The target is a quercetin dioxygenase-like cupin family protein from Crossiella, possibly a single domain of it. The site spans strands and loops, mixing charged side chains with aromatic and small nonpolar ones.

Target sequence: MTVLNATIPNATAPNSTVLNAVRTTLPPDSEWQPSHPAEVPLLIFVVYGALDVAVDDRMEYLATGDQLYLPAGARHSWRTPVDSGVEMVVITAS

Starting binder, a 118-residue nanobody: QVQLQESGGGLVQAGGSLRLSCAASGTNSRIDEWGWYRQAPGKEREFVATIRKNDRTYYADSVKGRFTISRDNAKNTVYLQMNSLKPEDTAVYYCAVRLRGNPRGAYWGQGTQVTVSS

Computed backbone of the complex, before any changes:
Amino acid sequence: MTVLNATIPNATAPNSTVLNAVRTTLPPDSEWQPSHPAEVPLLIFVVYGALDVAVDDRMEYLATGDQLYLPAGARHSWRTPVDSGVEMVVITAS
Amino acid sequence: QVQLQESGGGLVQAGGSLRLSCAASGTNSRIDEWGWYRQAPGKEREFVATIRKNDRTYYADSVKGRFTISRDNAKNTVYLQMNSLKPEDTAVYYCAVRLRGNPRGAYWGQGTQVTVSS
Repeated sequence: MTVLNATIPNATAPNSTVLNAVRTTLPPDSEWQPSHPAEVPLLIFVVYGALDVAVDDRMEYLATGDQLYLPAGARHSWRTPVDSGVEMVVITAS
Repeated sequence: QVQLQESGGGLVQAGGSLRLSCAASGTNSRIDEWGWYRQAPGKEREFVATIRKNDRTYYADSVKGRFTISRDNAKNTVYLQMNSLKPEDTAVYYCAVRLRGNPRGAYWGQGTQVTVSS
């Protein structure tokens, strides 16, 4: 797992928003992670492969180049399809 | 290519049970996962239960302990046993299958109505 931290400069505001970007990979046929609420907003970006995301009892199917925004409080869990792993970047802002 | 036919829906009293069936035709050798989903009026479609070809299952929290997904490989059929039904389970229930090599899509059935009266 590779962690990237970034601060986006904002010339019109006194404070910076901190973006935390975490690159995560999962093998094919992974299990659902425990469902939990997002503590802060998340943006999931699939760099390569495929990911299934359960969000507040909806199912989102992501593949290479797709993204999914999760607001704070959204209950979510993910897993990979039987025949594909995933490389994704999860971006949070605080 | 894959065609899905749901059956088993209907009207049932709260506390009662129903068993939904979904028969697949075409090819099941490419089916990696079966699922049940539901959509109530004015709401987005939500997942209910999934079962993979290795028989691993996953349930939405709202149905855990009350619903059971299973499949019969010989009949090419997936089932949803629904027990302890509540009025909030009222929805159109859809069967879906996930084919190998299709990460963004599933084939969907036409849906079957389940209505739970109080």

Numbering is sequential along each chain and follows no antibody scheme. All structures and effects on binding here are computed predictions, not laboratory measurements.

## Step 1: position 56

The first edit takes binder arginine 56 to serine in CDR2. The starting design cannot be placed reliably, so the arginine's contacts are unknown. Predicted affinity turns out higher, and this variant becomes the running best. Ser56 makes no steady contact at this stage, so shedding bulk or charge may be what helps.

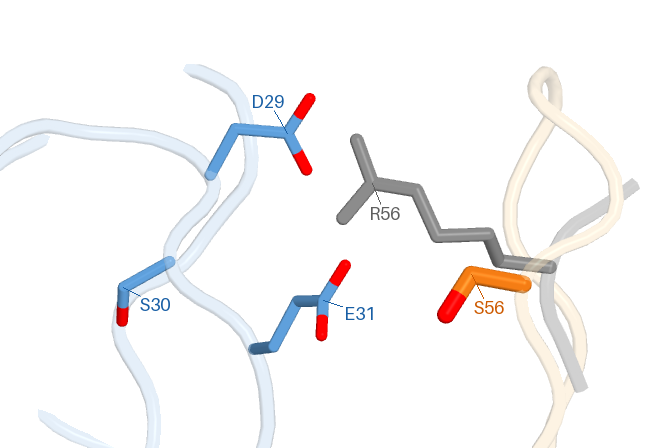
Arginine 56 to serine, with the old side chain gray, the new one orange, and target Asp29, Ser30 and Glu31 blue. Dashes in these pictures mark polar contacts in a single prediction; the description keeps to bonds found in a majority of the models.

## Step 2: positions 54, 58 and 103

The edits are asparagine 54 to serine and tyrosine 58 to phenylalanine in CDR2, and proline 103 to leucine in CDR3. Asn54 grazes target Asp29, Tyr58 rests against target Trp32 and Ala54, and Pro103 meets target Pro81. The binder's modelled hold is stronger, and all three carry forward.

Ser54 has no steady partner, Phe58 keeps the ring's contacts, and Leu103 extends to target Ala50 and Ser84. Binder Tyr37 and Arg104 gain hydrogen bonds to target Tyr61 and the Thr64 backbone, respectively. Leucine's longer nonpolar reach plausibly helps, though no edit is isolated.

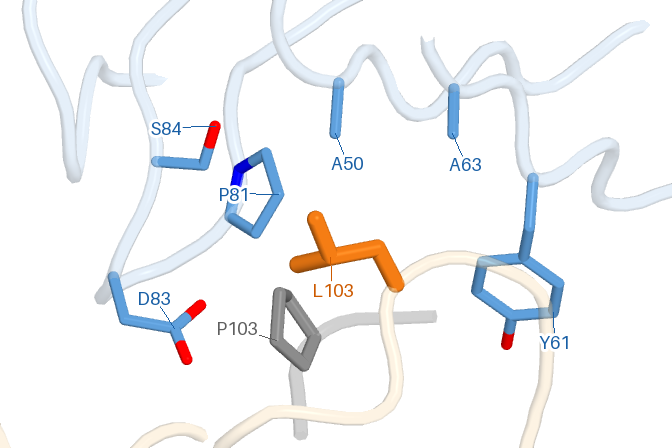
Proline 103 to leucine, with target Ala50, Pro81 and Ser84.

## Step 3: positions 100 and 104

This step takes arginine 100 to asparagine and arginine 104 to isoleucine in CDR3. Arg100 lies against target Asp83, while Arg104 touches target Ala63, hydrogen-bonds to the Thr64 backbone and salt-bridges Asp66. Against the running best, predicted affinity decreases sharply. No reliable pose remains, perhaps because both positive charges beside target aspartates are gone.

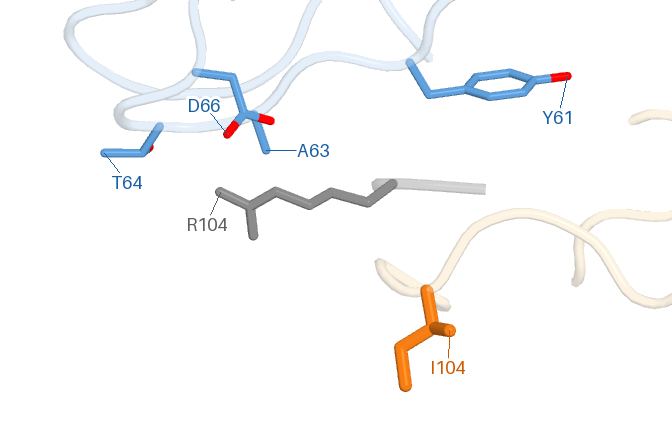
Arginine 104 to isoleucine, overlaid on the earlier pose with target Ala63, Thr64 and Asp66.

## Step 4: position 52

The edit is arginine 52 to glutamate in CDR2. The arginine salt-bridges target Asp29, hydrogen-bonds to the Thr80 backbone and lies along Arg79, Pro81 and Val82. Computed affinity turns out far lower, and the binder's placement becomes uncertain. Glutamate cannot donate that hydrogen bond and probably repels target Asp29.

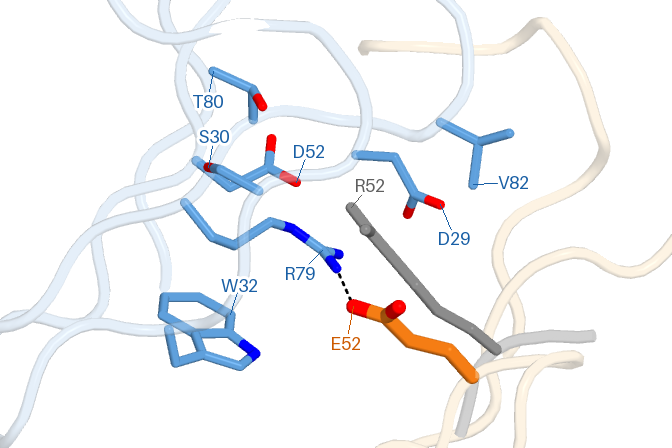
Arginine 52 to glutamate, with target Asp29, Arg79 and Thr80.

## Step 5: position 105

Editing glycine 105 to phenylalanine enlarges a CDR3 residue that only brushes target Tyr61. The predicted hold is about unchanged, and the edit is not kept. The ring also just brushes that tyrosine, while gains and losses elsewhere may cancel: binder Leu103, for example, trades target Ala50 and Ser84 for Ala63.

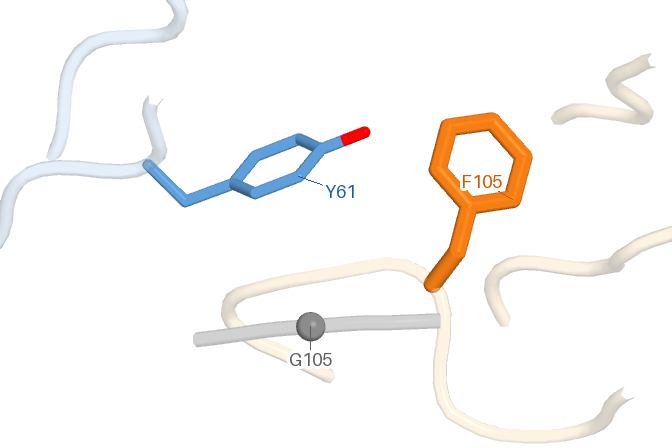
Glycine 105 to phenylalanine near target Tyr61, with the old binder overlaid on the new pose.

## Step 6: positions 33, 99 and 105

This step combines glutamate 33 to aspartate, leucine 99 to proline and glycine 105 to phenylalanine. Glu33, in CDR1, salt-bridges target Arg79 close to Asp52. In CDR3, Leu99 has no steady partner and Gly105 grazes target Tyr61. Expected affinity decreases greatly relative to the running best. With no dependable pose, contacts cannot explain why the combination suffers.

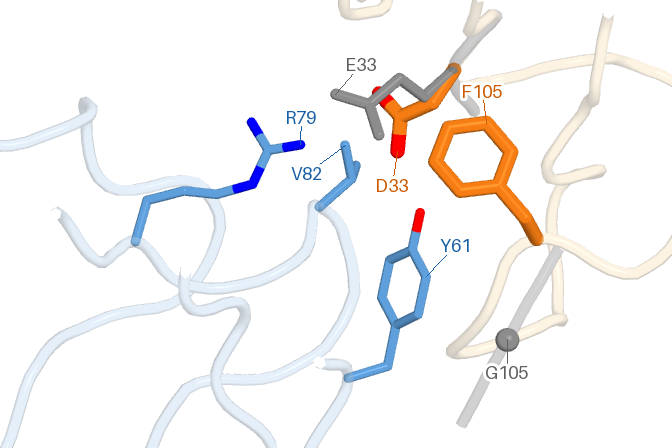
Glutamate 33 to aspartate and glycine 105 to phenylalanine, overlaid on the earlier pose with target Tyr61 and Arg79.

## Step 7: positions 32 and 33

The CDR1 edits are aspartate 32 to tyrosine and glutamate 33 to tryptophan. Asp32 touches target Val82 near Asp83, and Glu33 pairs with target Arg79. Predicted affinity turns out much lower, with no trustworthy placement. Losing the salt bridge or crowding in two large rings could be responsible.

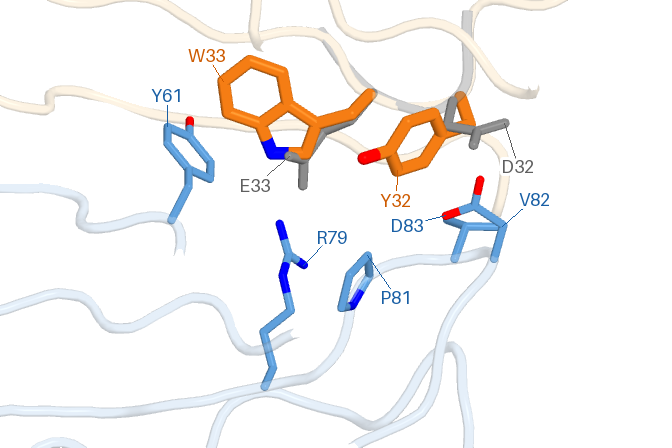
Aspartate 32 to tyrosine and glutamate 33 to tryptophan, overlaid on the earlier pose with target Arg79, Val82 and Asp83.

## Step 8: positions 102 and 105

Asparagine 102 to tyrosine accompanies glycine 105 to phenylalanine in CDR3. Asn102 has no lasting contact, and Gly105 skims target Tyr61. The modelled hold is weaker. Tyr102 finds no partner, and Phe105 settles against target Tyr61. The cost may lie elsewhere, as binder Arg52 leaves target Pro81 and binder Leu103 leaves target Ala50 and Ser84, although step 5 tolerates those same losses.

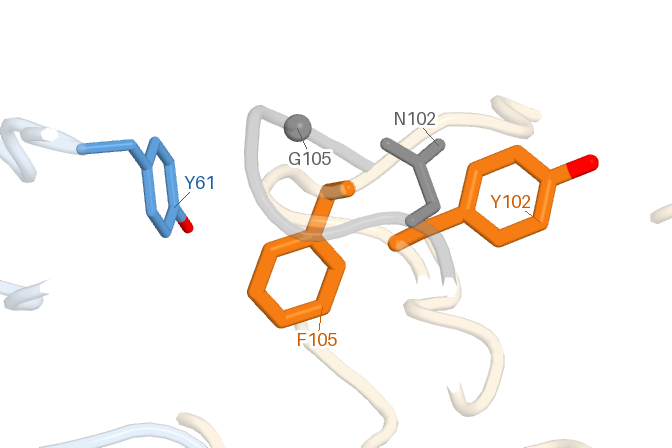
Asparagine 102 to tyrosine and glycine 105 to phenylalanine, with target Tyr61 and the old binder overlaid on the new pose.

## Step 9: positions 28, 58 and 98

The edits are asparagine 28 to threonine, phenylalanine 58 to leucine and arginine 98 to tyrosine, one per CDR. Asn28 has no steady contact, Phe58 meets target Trp32 and Ala54, and Arg98 salt-bridges target Asp52 while touching Tyr61 and Pro81. Computed affinity falls far below the running best. The pose is unresolved, plausibly through loss of the Phe58 ring, the salt bridge or both.

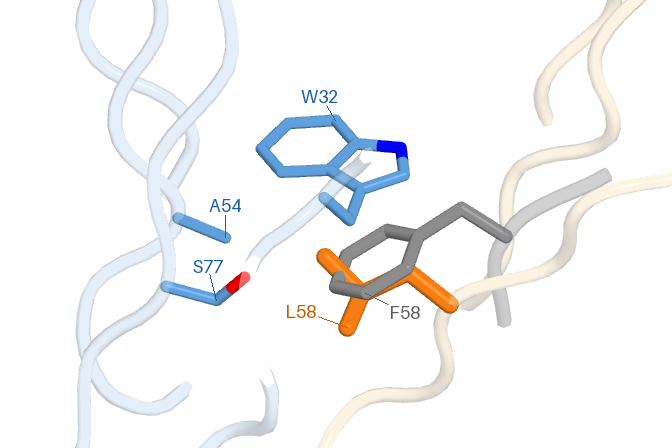
Phenylalanine 58 to leucine, with target Trp32, Ala54 and Ser77.

## Step 10: position 98

Arginine 98 to leucine, alone, replaces the side chain paired with target Asp52. Predicted affinity turns out lower. Leu98 makes no steady contact, and binder Tyr37 loses its hydrogen bond to target Tyr61. Binder Leu103 and Arg104 gain contacts with that tyrosine, apparently too little to replace the lost interactions.

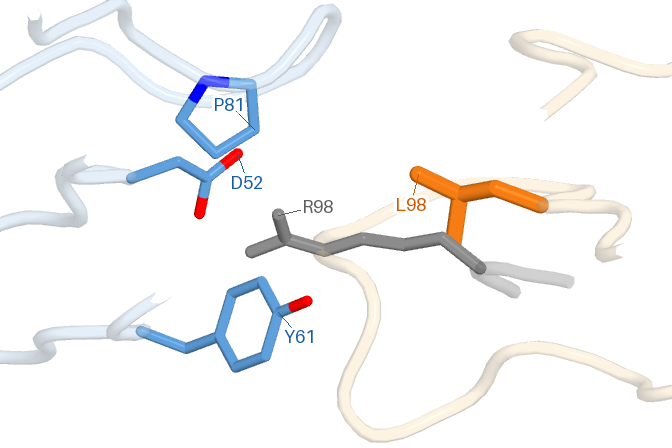
Arginine 98 to leucine, with target Asp52, Tyr61 and Pro81.

## Step 11: positions 33, 98 and 105

This step joins glutamate 33 to aspartate, arginine 98 to tyrosine and glycine 105 to phenylalanine. The old residues respectively pair with target Arg79, pair with Asp52 and graze Tyr61. The expected hold is far weaker, and no credible pose emerges. Losing the Arg98 salt bridge likely contributes.

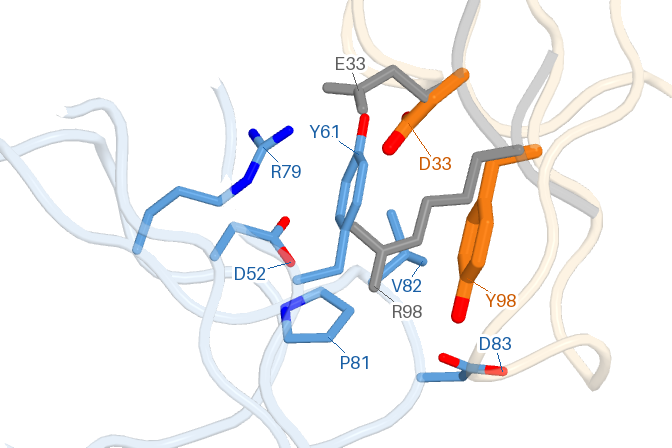
Arginine 98 to tyrosine and glutamate 33 to aspartate, overlaid on the earlier pose with target Asp52, Tyr61 and Arg79.

## Step 12: positions 55, 58 and 105

The edits are aspartate 55 to glycine, phenylalanine 58 to leucine and glycine 105 to phenylalanine. Asp55, in CDR2, lacks a steady partner, Phe58 rests on target Trp32 and Ala54, and Gly105 skims target Tyr61. Against the running best, predicted affinity decreases steeply. Gly55 stays unengaged, Phe105 meets target Tyr61, and Leu58 keeps only target Trp32. Leucine may cover this patch less well than a flat ring, though the other edits could share the cost.

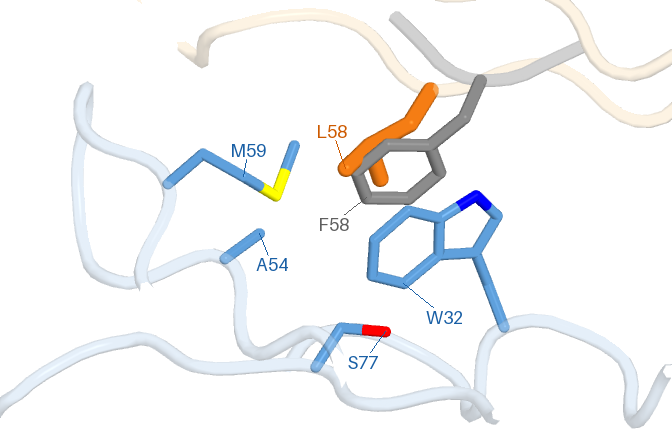
Phenylalanine 58 to leucine, with target Trp32, Ala54 and Met59.

## Step 13: position 32

Aspartate 32 to methionine replaces a side chain touching target Val82 near the similarly charged Asp83. Modelled affinity turns out about the same, and the edit is dropped. Met32 still touches target Val82, suggesting that charge matters little here.

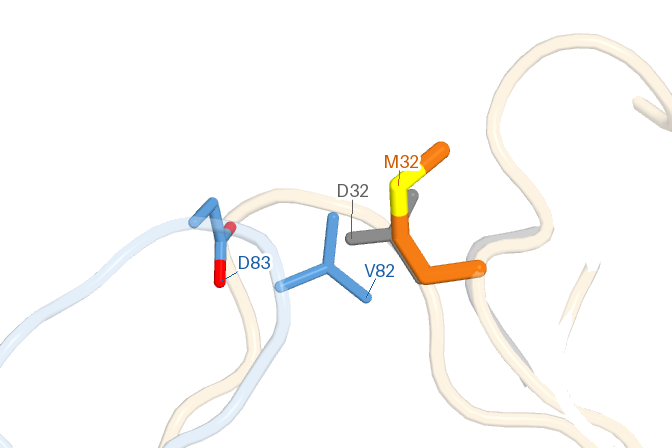
Aspartate 32 to methionine, with target Val82 and Asp83.

## Step 14: positions 58, 98 and 104

This step takes phenylalanine 58 to tryptophan, arginine 98 to glutamine and arginine 104 to lysine. Phe58 contacts target Trp32 and Ala54, while the arginines pair with target Asp52 and Asp66, respectively. The predicted hold is much weaker. Trp58 retains only target Trp32, Gln98 has no steady partner, and Lys104 merely grazes target Tyr61. Losing both salt bridges is a likely cause.

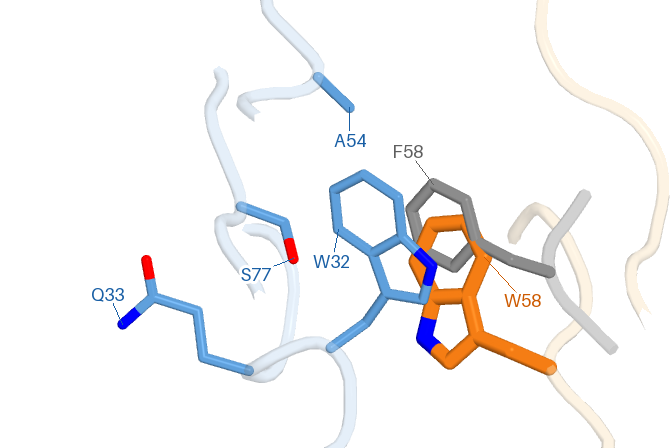
Phenylalanine 58 to tryptophan, with target Trp32, Gln33 and Ala54.

## Step 15: positions 33 and 99

The edits are glutamate 33 to aspartate and leucine 99 to proline. Glu33 pairs with target Arg79, and Leu99 has no lasting contact. Predicted affinity increases greatly over the running best, and both edits carry forward.

Asp33 keeps the salt bridge, Pro99 stays unengaged, and binder Thr50 now meets target Trp32. These contacts hardly explain so large a gain, though proline might stiffen CDR3 favorably. Step 6 differs only by Phe105, so an edit that is neutral alone can be very costly in combination.

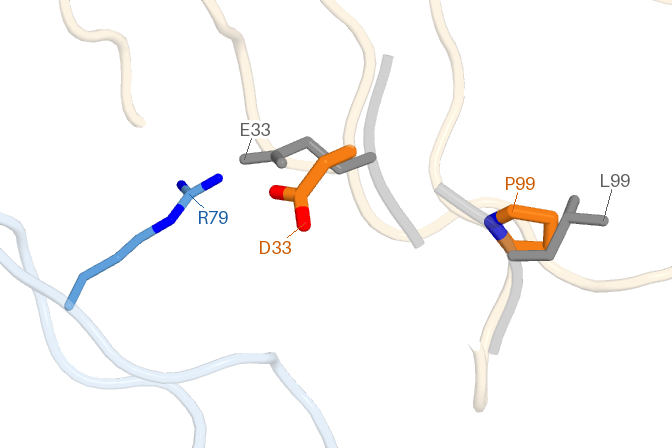
Glutamate 33 to aspartate and leucine 99 to proline, with target Arg79.

## Step 16: positions 98 and 103

Arginine 98 to lysine accompanies leucine 103 to isoleucine. Arg98 engages target Asp52 and Tyr61, and Leu103 covers target Ala50, Pro81 and Ser84. Computed affinity turns out far lower, leaving no reliable pose. Charge and nonpolar character are preserved, so shape probably matters at one or both positions.

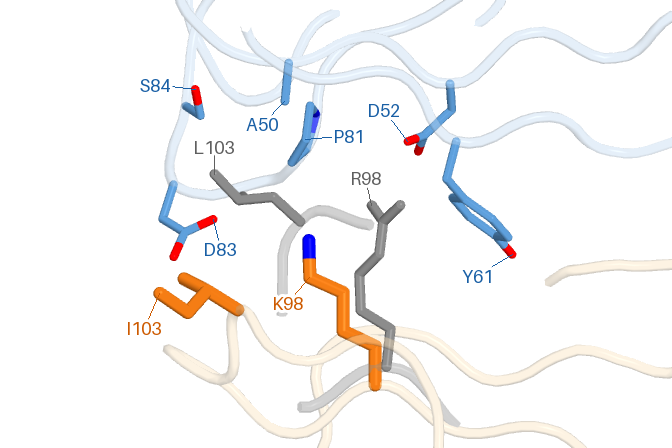
Arginine 98 to lysine and leucine 103 to isoleucine, overlaid on the earlier pose with target Ala50, Asp52 and Pro81.

## What the target wants

The best design comes from step 15 and carries Asp33, Ser54, Ser56, Phe58, Pro99 and Leu103. It is predicted to bind far better than the start, with moderate confidence in its interface.

Final sequence: QVQLQESGGGLVQAGGSLRLSCAASGTNSRIDDWGWYRQAPGKEREFVATIRKSDSTFYADSVKGRFTISRDNAKNTVYLQMNSLKPEDTAVYYCAVRPRGNLRGAYWGQGTQVTVSS

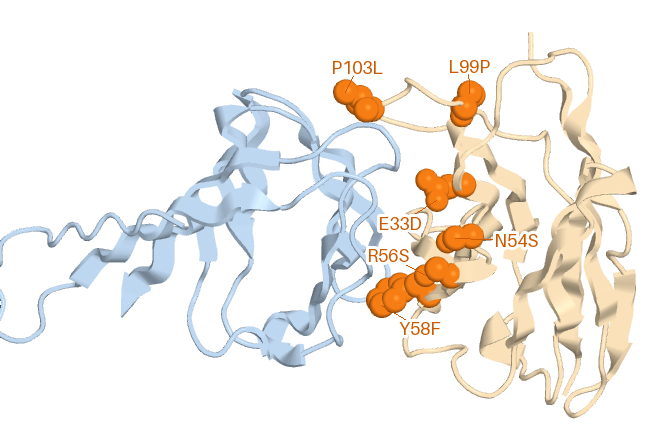
The final complex, with the target pale blue, the binder pale orange and side chains that differ from the start as orange spheres.

The predictions favor binder arginines facing the target's aspartates: Arg52 at Asp29 and Asp52, Arg98 at Asp52, and Arg104 at Asp66. They also favor an acid at binder position 33 facing target Arg79, best as aspartate together with binder Pro99. For nonpolar packing, they prefer binder Phe58 against target Trp32, Ala54 and Ser77, and binder Leu103 against target Ala50, Pro81 and Ser84, although neither position is edited alone. The unedited framework also takes part, with Tyr37, Phe47 and Asp61 engaging target Tyr61, Met59 and Arg75, respectively.

The predictions argue against reversing or removing those arginine charges, and against assuming that lysine can stand in. They also disfavor large rings at both 32 and 33, and phenylalanine at 105 alongside other edits.